User: The target is a bacterial SnoaL-like domain-containing protein: MDEPDPVQRLEDAINSHDPQRVADCFTPDYRSETPHRPAEGFTGSDRVLANWTAIFTRLPDLRAQVLRRATAGPELWSEWEMVGTGPDGTPVVMCGPVIMTTREGRIGWTRFYLSPVAAPASA
The starting binder is a nanobody: QLQLVESGGGLVQAGGSMRLSCAASGFTFSYITGWHRQAPGKQRELVAKIIFDGPYYDDSVKGRFTISRDNTKNTVYLQMNSLKVEDTAVYYCAALVKVNGRFYLYWGQGTQVTVSS

The predicted pose of the binder on its target:
Amino acid sequence: MDEPDPVQRLEDAINSHDPQRVADCFTPDYRSETPHRPAEGFTGSDRVLANWTAIFTRLPDLRAQVLRRATAGPELWSEWEMVGTGPDGTPVVMCGPVIMTTREGRIGWTRFYLSPVAAPASA
Amino acid sequence: QLQLVESGGGLVQAGGSMRLSCAASGFTFSYITGWHRQAPGKQRELVAKIIFDGPYYDDSVKGRFTISRDNTKNTVYLQMNSLKVEDTAVYYCAALVKVNGRFYLYWGQGTQVTVSS
Repeated sequence: MDEPDPVQRLEDAINSHDPQRVADCFTPDYRSETPHRPAEGFTGSDRVLANWTAIFTRLPDLRAQVLRRATAGPELWSEWEMVGTGPDGTPVVMCGPVIMTTREGRIGWTRFYLSPVAAPASA
Repeated sequence: QLQLVESGGGLVQAGGSMRLSCAASGFTFSYITGWHRQAPGKQRELVAKIIFDGPYYDDSVKGRFTISRDNTKNTVYLQMNSLKVEDTAVYYCAALVKVNGRFYLYWGQGTQVTVSS
């Protein structure tokens, strides 16, 4: 009823810049799929912790925003934008959908399509 | 037409205060909005920015400057308190803007802030 949905919990965790809080959103046996970049798939919330520790170190001003969400059977679909500043001071933008399923309020599986926005052409 | 227009600069004595404004036309502030400054002979440097709703400050201005956004006026402000001579620079407003699915970084024309001792 008033339980925060897993998408909102994840958004809040990312914006806290606490990588343990991000990892706590996931099951220990969490499976991450990245179909557009298959080599980047992984298992385990310990990998979530390591990955987000590195992300926050590289992008200390990173913020995330969920644009919209929907359901398809047991799947929660959400569209994300993430924005920060790269090492040279230029904007870094990532966007795309994340498809997830949960067990007991924690994310057990995702299809993660978030990817960097291509550099814009000169105007 | 997409524009950022700064106002509010001028001459102020050290220890004084000044408020800069940056009004947007043709878009709304929803991604990165910030203030940079460039002193003579120096590179442009970040002063403060808002990413979505999160403000960030350069260490040299923390505690003295406050960035804010008024969505009803489509305007971003920089409140500058306890001004020092070292704050003398041209201040530029910048925004990351999404237009027809593409991201652009826009800059205003700049406004001069001169802090005299």
How does it sit on the target?

Model: All structures and binding outcomes here are computer predictions from a model of the interface, not measurements. Numbering runs sequentially along each chain, without an antibody scheme.

In CDR1, Y31 hydrogen-bonds to and rests against target E81, while I32 covers target V83 and P91. In CDR2, K49 forms a salt bridge with target D61 and a hydrogen bond to T85. Binder I51, F52 and Y56 spread over target D61, R63, A64, Q65, E81 and V83. In CDR3, L96 meets target P91, K98 pairs with target E81, and F103 lies on target V93 and V117. This design is our initial reference.

User: What do the binder substitutions Y31S and F52I do?

Model: The predicted effect is strongly negative, and the mutant cannot be placed reliably. Smaller side chains replace two rings, probably giving up the hydrogen bond to target E81 and much of the packing along R63 to Q65.

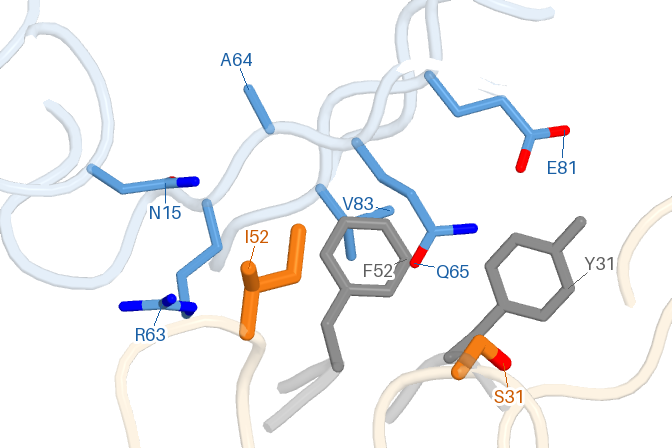
Y31S and F52I on the reference pose near target R63, Q65 and E81, with old side chains gray, new ones orange and target residues blue. These views use one predicted model apiece and draw its polar contacts as dashes; some don't hold up in repeat predictions, and the text doesn't count them.

User: What about I51Y with F52H?

Model: The pair is predicted to be harmless, without improving on the reference, which stays. H52 keeps only target R63 from the phenylalanine's broad footprint. New hydrogen bonds to the target backbone, from H52 to D61 and from Y51 to V83, may compensate.

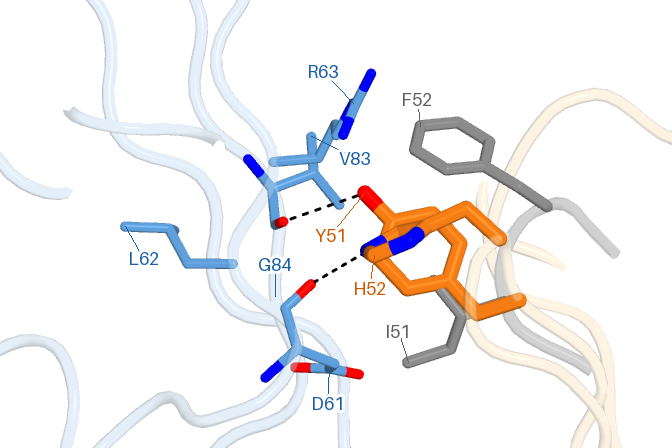
I51Y and F52H near target D61, R63 and V83, with the old binder laid onto the new pose.

User: And Y31R alone?

Model: It is disfavored by the calculation. Arginine makes a salt bridge with target E81, but neither it nor binder F52 now packs against that residue. Charge pairing apparently cannot replace the tyrosine's ring and hydroxyl.

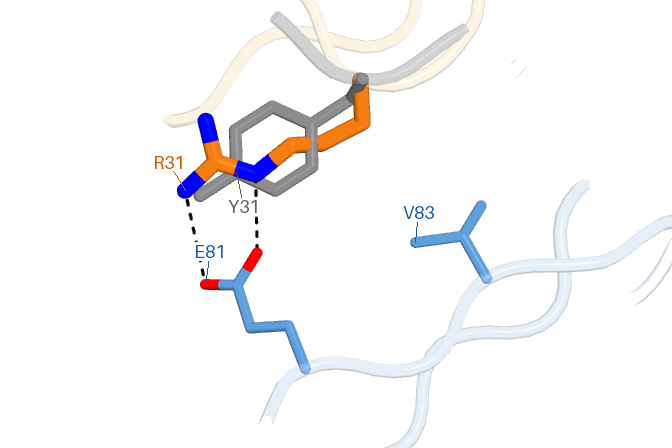
Y31R beside target E81 and V83.

User: How do Y31G and I51L fare?

Model: They are predicted to be very harmful, leaving no dependable pose. Glycine has no side chain to reach target E81, and leucine may fit differently against D61, R63 and V83. Their effects cannot be separated.

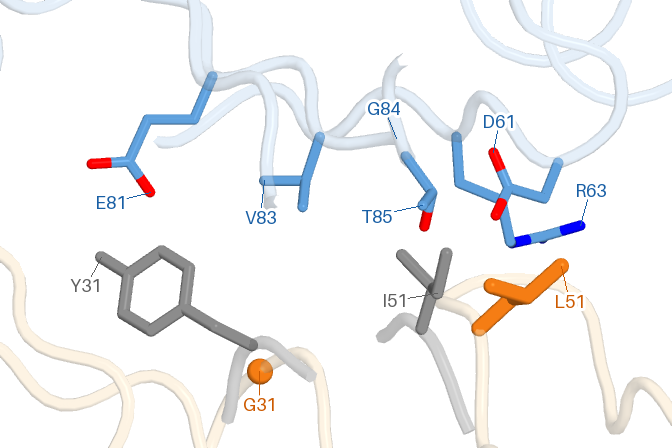
Y31G and I51L on the reference pose, near target D61, R63, E81 and V83.

User: What happens with F103T?

Model: The predicted effect is negative. Threonine keeps target V93, loses V117, and adds V83 contact and hydrogen bonds to E81. The binder shifts, however, and its Y31 lets go of E81. The phenylalanine may help hold the original orientation.

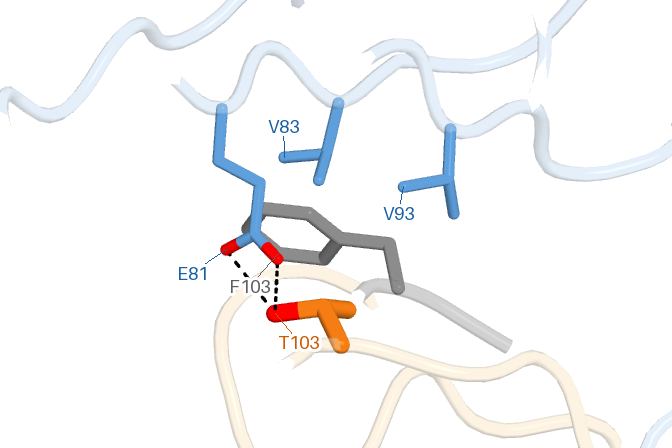
F103T near target E81, V83 and V93, with the old binder laid onto the new pose.

User: K98R with Y104W?

Model: The predicted effect is neutral, so neither is kept. Arginine preserves the salt bridge to target E81. Tryptophan reaches target A121, S122 and A123 where tyrosine had no lasting contact, yet the mutant gains nothing overall.

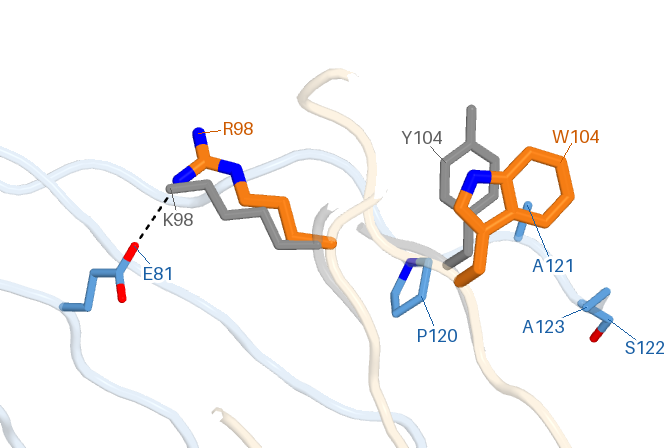
K98R and Y104W with target E81 and P120 to A123.

User: How about Y31K and Y56W?

Model: The calculation strongly disfavors them and finds no convincing pose. Both tyrosine hydroxyls disappear, plausibly costing the hydrogen bonds to target E81 and the D61 backbone.

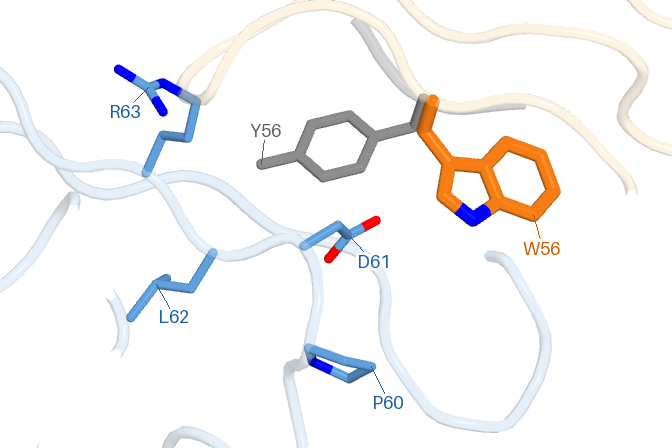
Y56W on the reference pose, near target D61 and R63.

User: What does P55T do?

Model: It is predicted to be helpful, and this mutant becomes the reference. Neither residue touches the target consistently, and binder Y56 loses its contact with target R63, so the contacts do not explain the gain. Replacing a rigid proline might let CDR2 settle differently.

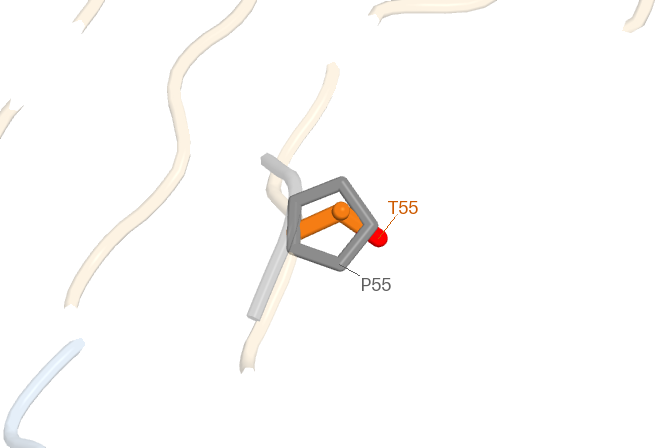
P55T, with no target residue near enough to draw.

User: With T55 in place, what about F52V and Y104K?

Model: Their predicted effect is large and negative, with no trustworthy pose. Valine is probably too short to cover target R63, A64, Q65 and V83 as phenylalanine does. Losing the tyrosine against target A121 could also contribute.

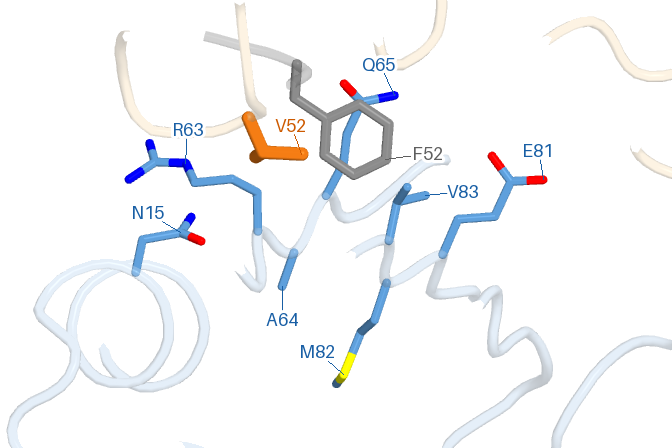
F52V on the reference pose, facing target R63, A64, Q65 and V83.

User: And R102L with Y106F?

Model: This mutant is predicted to be harmful. Leucine loses only a glancing contact with target A121, and phenylalanine still rests on A123, so the contacts offer little explanation.

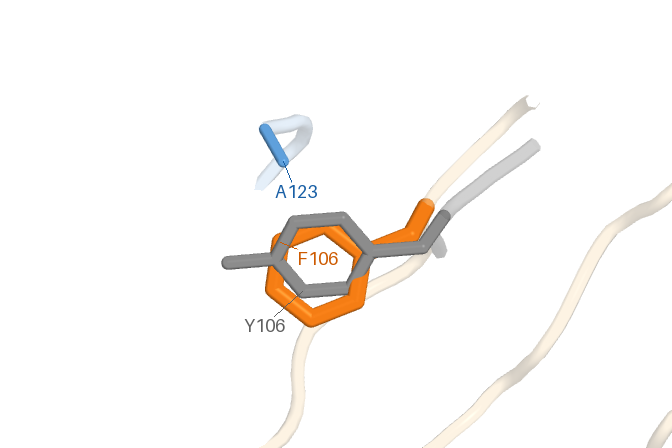
Y106F beside target A123.

User: What comes of F52M and G54Y?

Model: They are predicted to be harmless but bring no gain, so the reference stands. Methionine, long and nonpolar, covers the same target residues as phenylalanine. Y54 leans on target R63, which glycine only grazes, while binder I32 loses target V83 and P91. These changes may cancel.

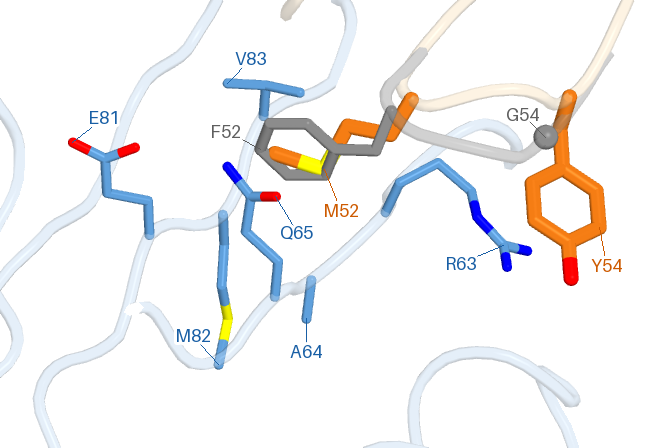
F52M and G54Y near target R63, A64, Q65 and V83.

User: S30R together with L105I?

Model: The calculation favors the pair, and both enter the reference. Where serine has no stable contact, R30 hydrogen-bonds to target Q65 and forms a salt bridge with E81, roles suited to its long, positive side chain. I105 retains leucine's contact with target P91 and backbone hydrogen bond to A121, adding P120 contact and a backbone hydrogen bond to A123.

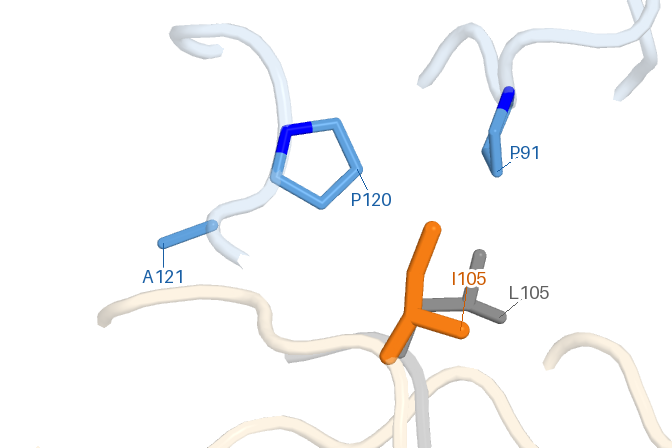
L105I beside target P91, P120 and A121.

User: What does Y31D do on that background?

Model: It is predicted to be severely harmful, and no reliable pose emerges. Aspartate removes the ring and hydroxyl that engage target E81, and its negative charge probably repels that glutamate.

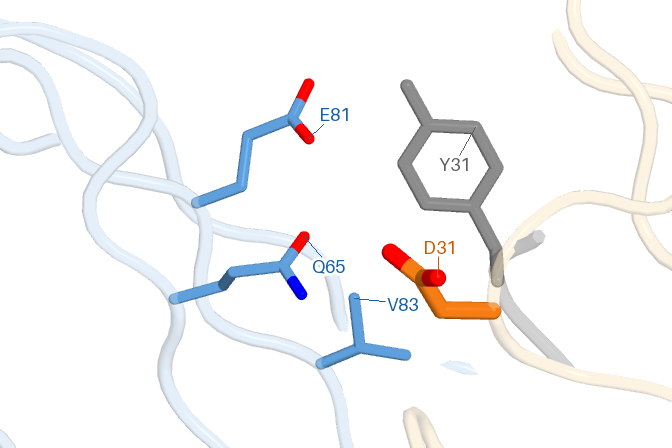
Y31D on the reference pose, near target Q65, E81 and V83.

User: What if I105L restores the leucine?

Model: The predicted effect is negligible, and the reference keeps I105. Leucine loses the packing against target P91 and P120 but retains the backbone hydrogen bonds to A121 and A123. This suggests that S30R supplies most of the earlier gain.

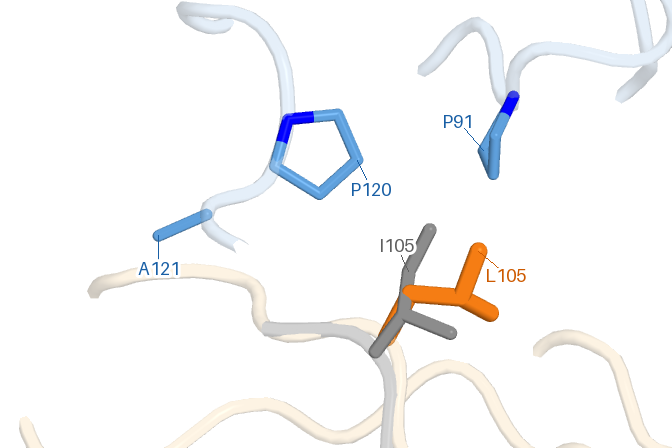
I105L beside target P91, P120 and A121.

User: How do F103W and Y104W fare?

Model: They are disfavored by the calculation. W103 keeps target V93, P120 and the backbone bond to A121 but loses V117, while W104 adds target S122. Since Y104W appears earlier in a neutral pair, the bulkier W103 is the likelier cause, though it is not tested alone.

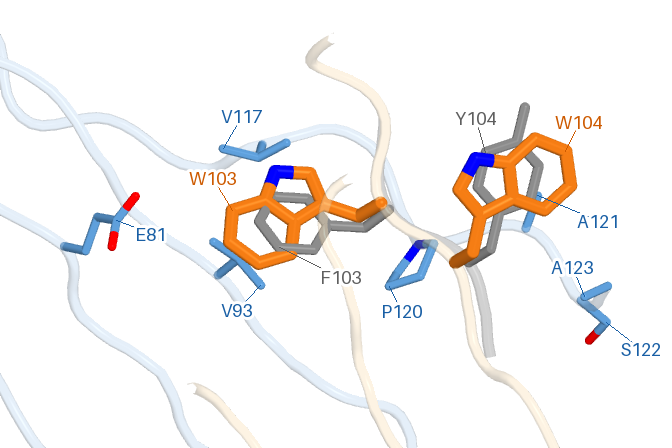
F103W and Y104W near target V93, V117 and P120 to A123.

User: What about G54A with Y56F?

Model: The predicted effect is positive, and both are kept. Alanine's methyl group turns a marginal contact with target R63 into packing. F56 gives up the hydrogen bond to the target D61 backbone but now rests on R63 as well as D61. Better coverage of R63 may outweigh the lost bond, though neither substitution can be credited alone.

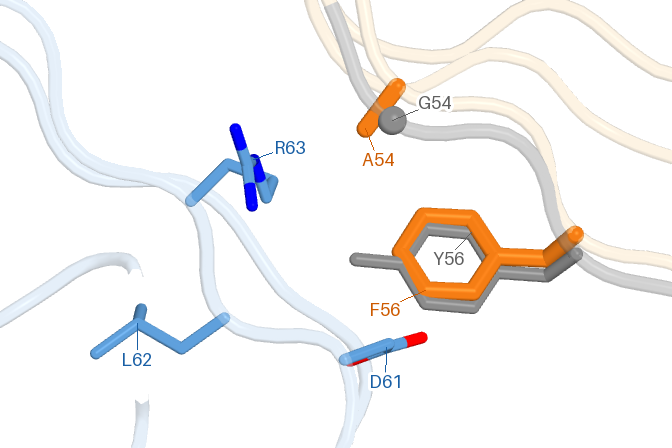
G54A and Y56F beside target D61, L62 and R63.

User: Which design comes out best overall?

Model: The one carrying S30R, G54A, P55T, Y56F and L105I is strongly favored over the start and has a confidently modelled interface: QLQLVESGGGLVQAGGSMRLSCAASGFTFRYITGWHRQAPGKQRELVAKIIFDATFYDDSVKGRFTISRDNTKNTVYLQMNSLKVEDTAVYYCAALVKVNGRFYIYWGQGTQVTVSS

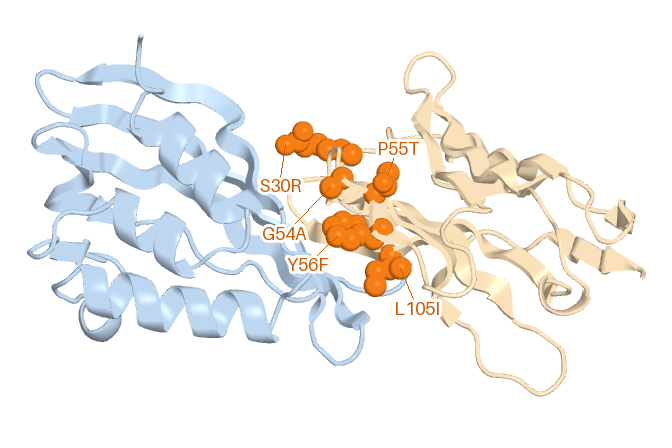
The whole complex, with the target pale blue, the binder pale orange and side chains changed from the start as orange spheres.

User: What does this target want from a binder?

Model: The predictions favor surrounding target E81 with a tyrosine at binder position 31 and positive side chains at 30 and 98, with either lysine or arginine at 98.

Over target D61 to Q65 and V83, they favor largely nonpolar cover from binder I51, F52, A54 and F56, with threonine at 55 and K49 pairing with target D61. Methionine and histidine are tolerated at 52, each alongside another substitution.

In CDR3, they favor phenylalanine at 103 against target V93 and V117, and isoleucine or leucine at 105, whose backbone pairs with the target's tail. Binder I32 and L96 cover target P91, though, like K49, they are never varied.

The predictions argue against replacing binder Y31, particularly with an acid, and against threonine at 103. Valine or isoleucine at 52, tryptophan at 103, and R102L with Y106F also look unfavorable, although that evidence comes only from paired substitutions.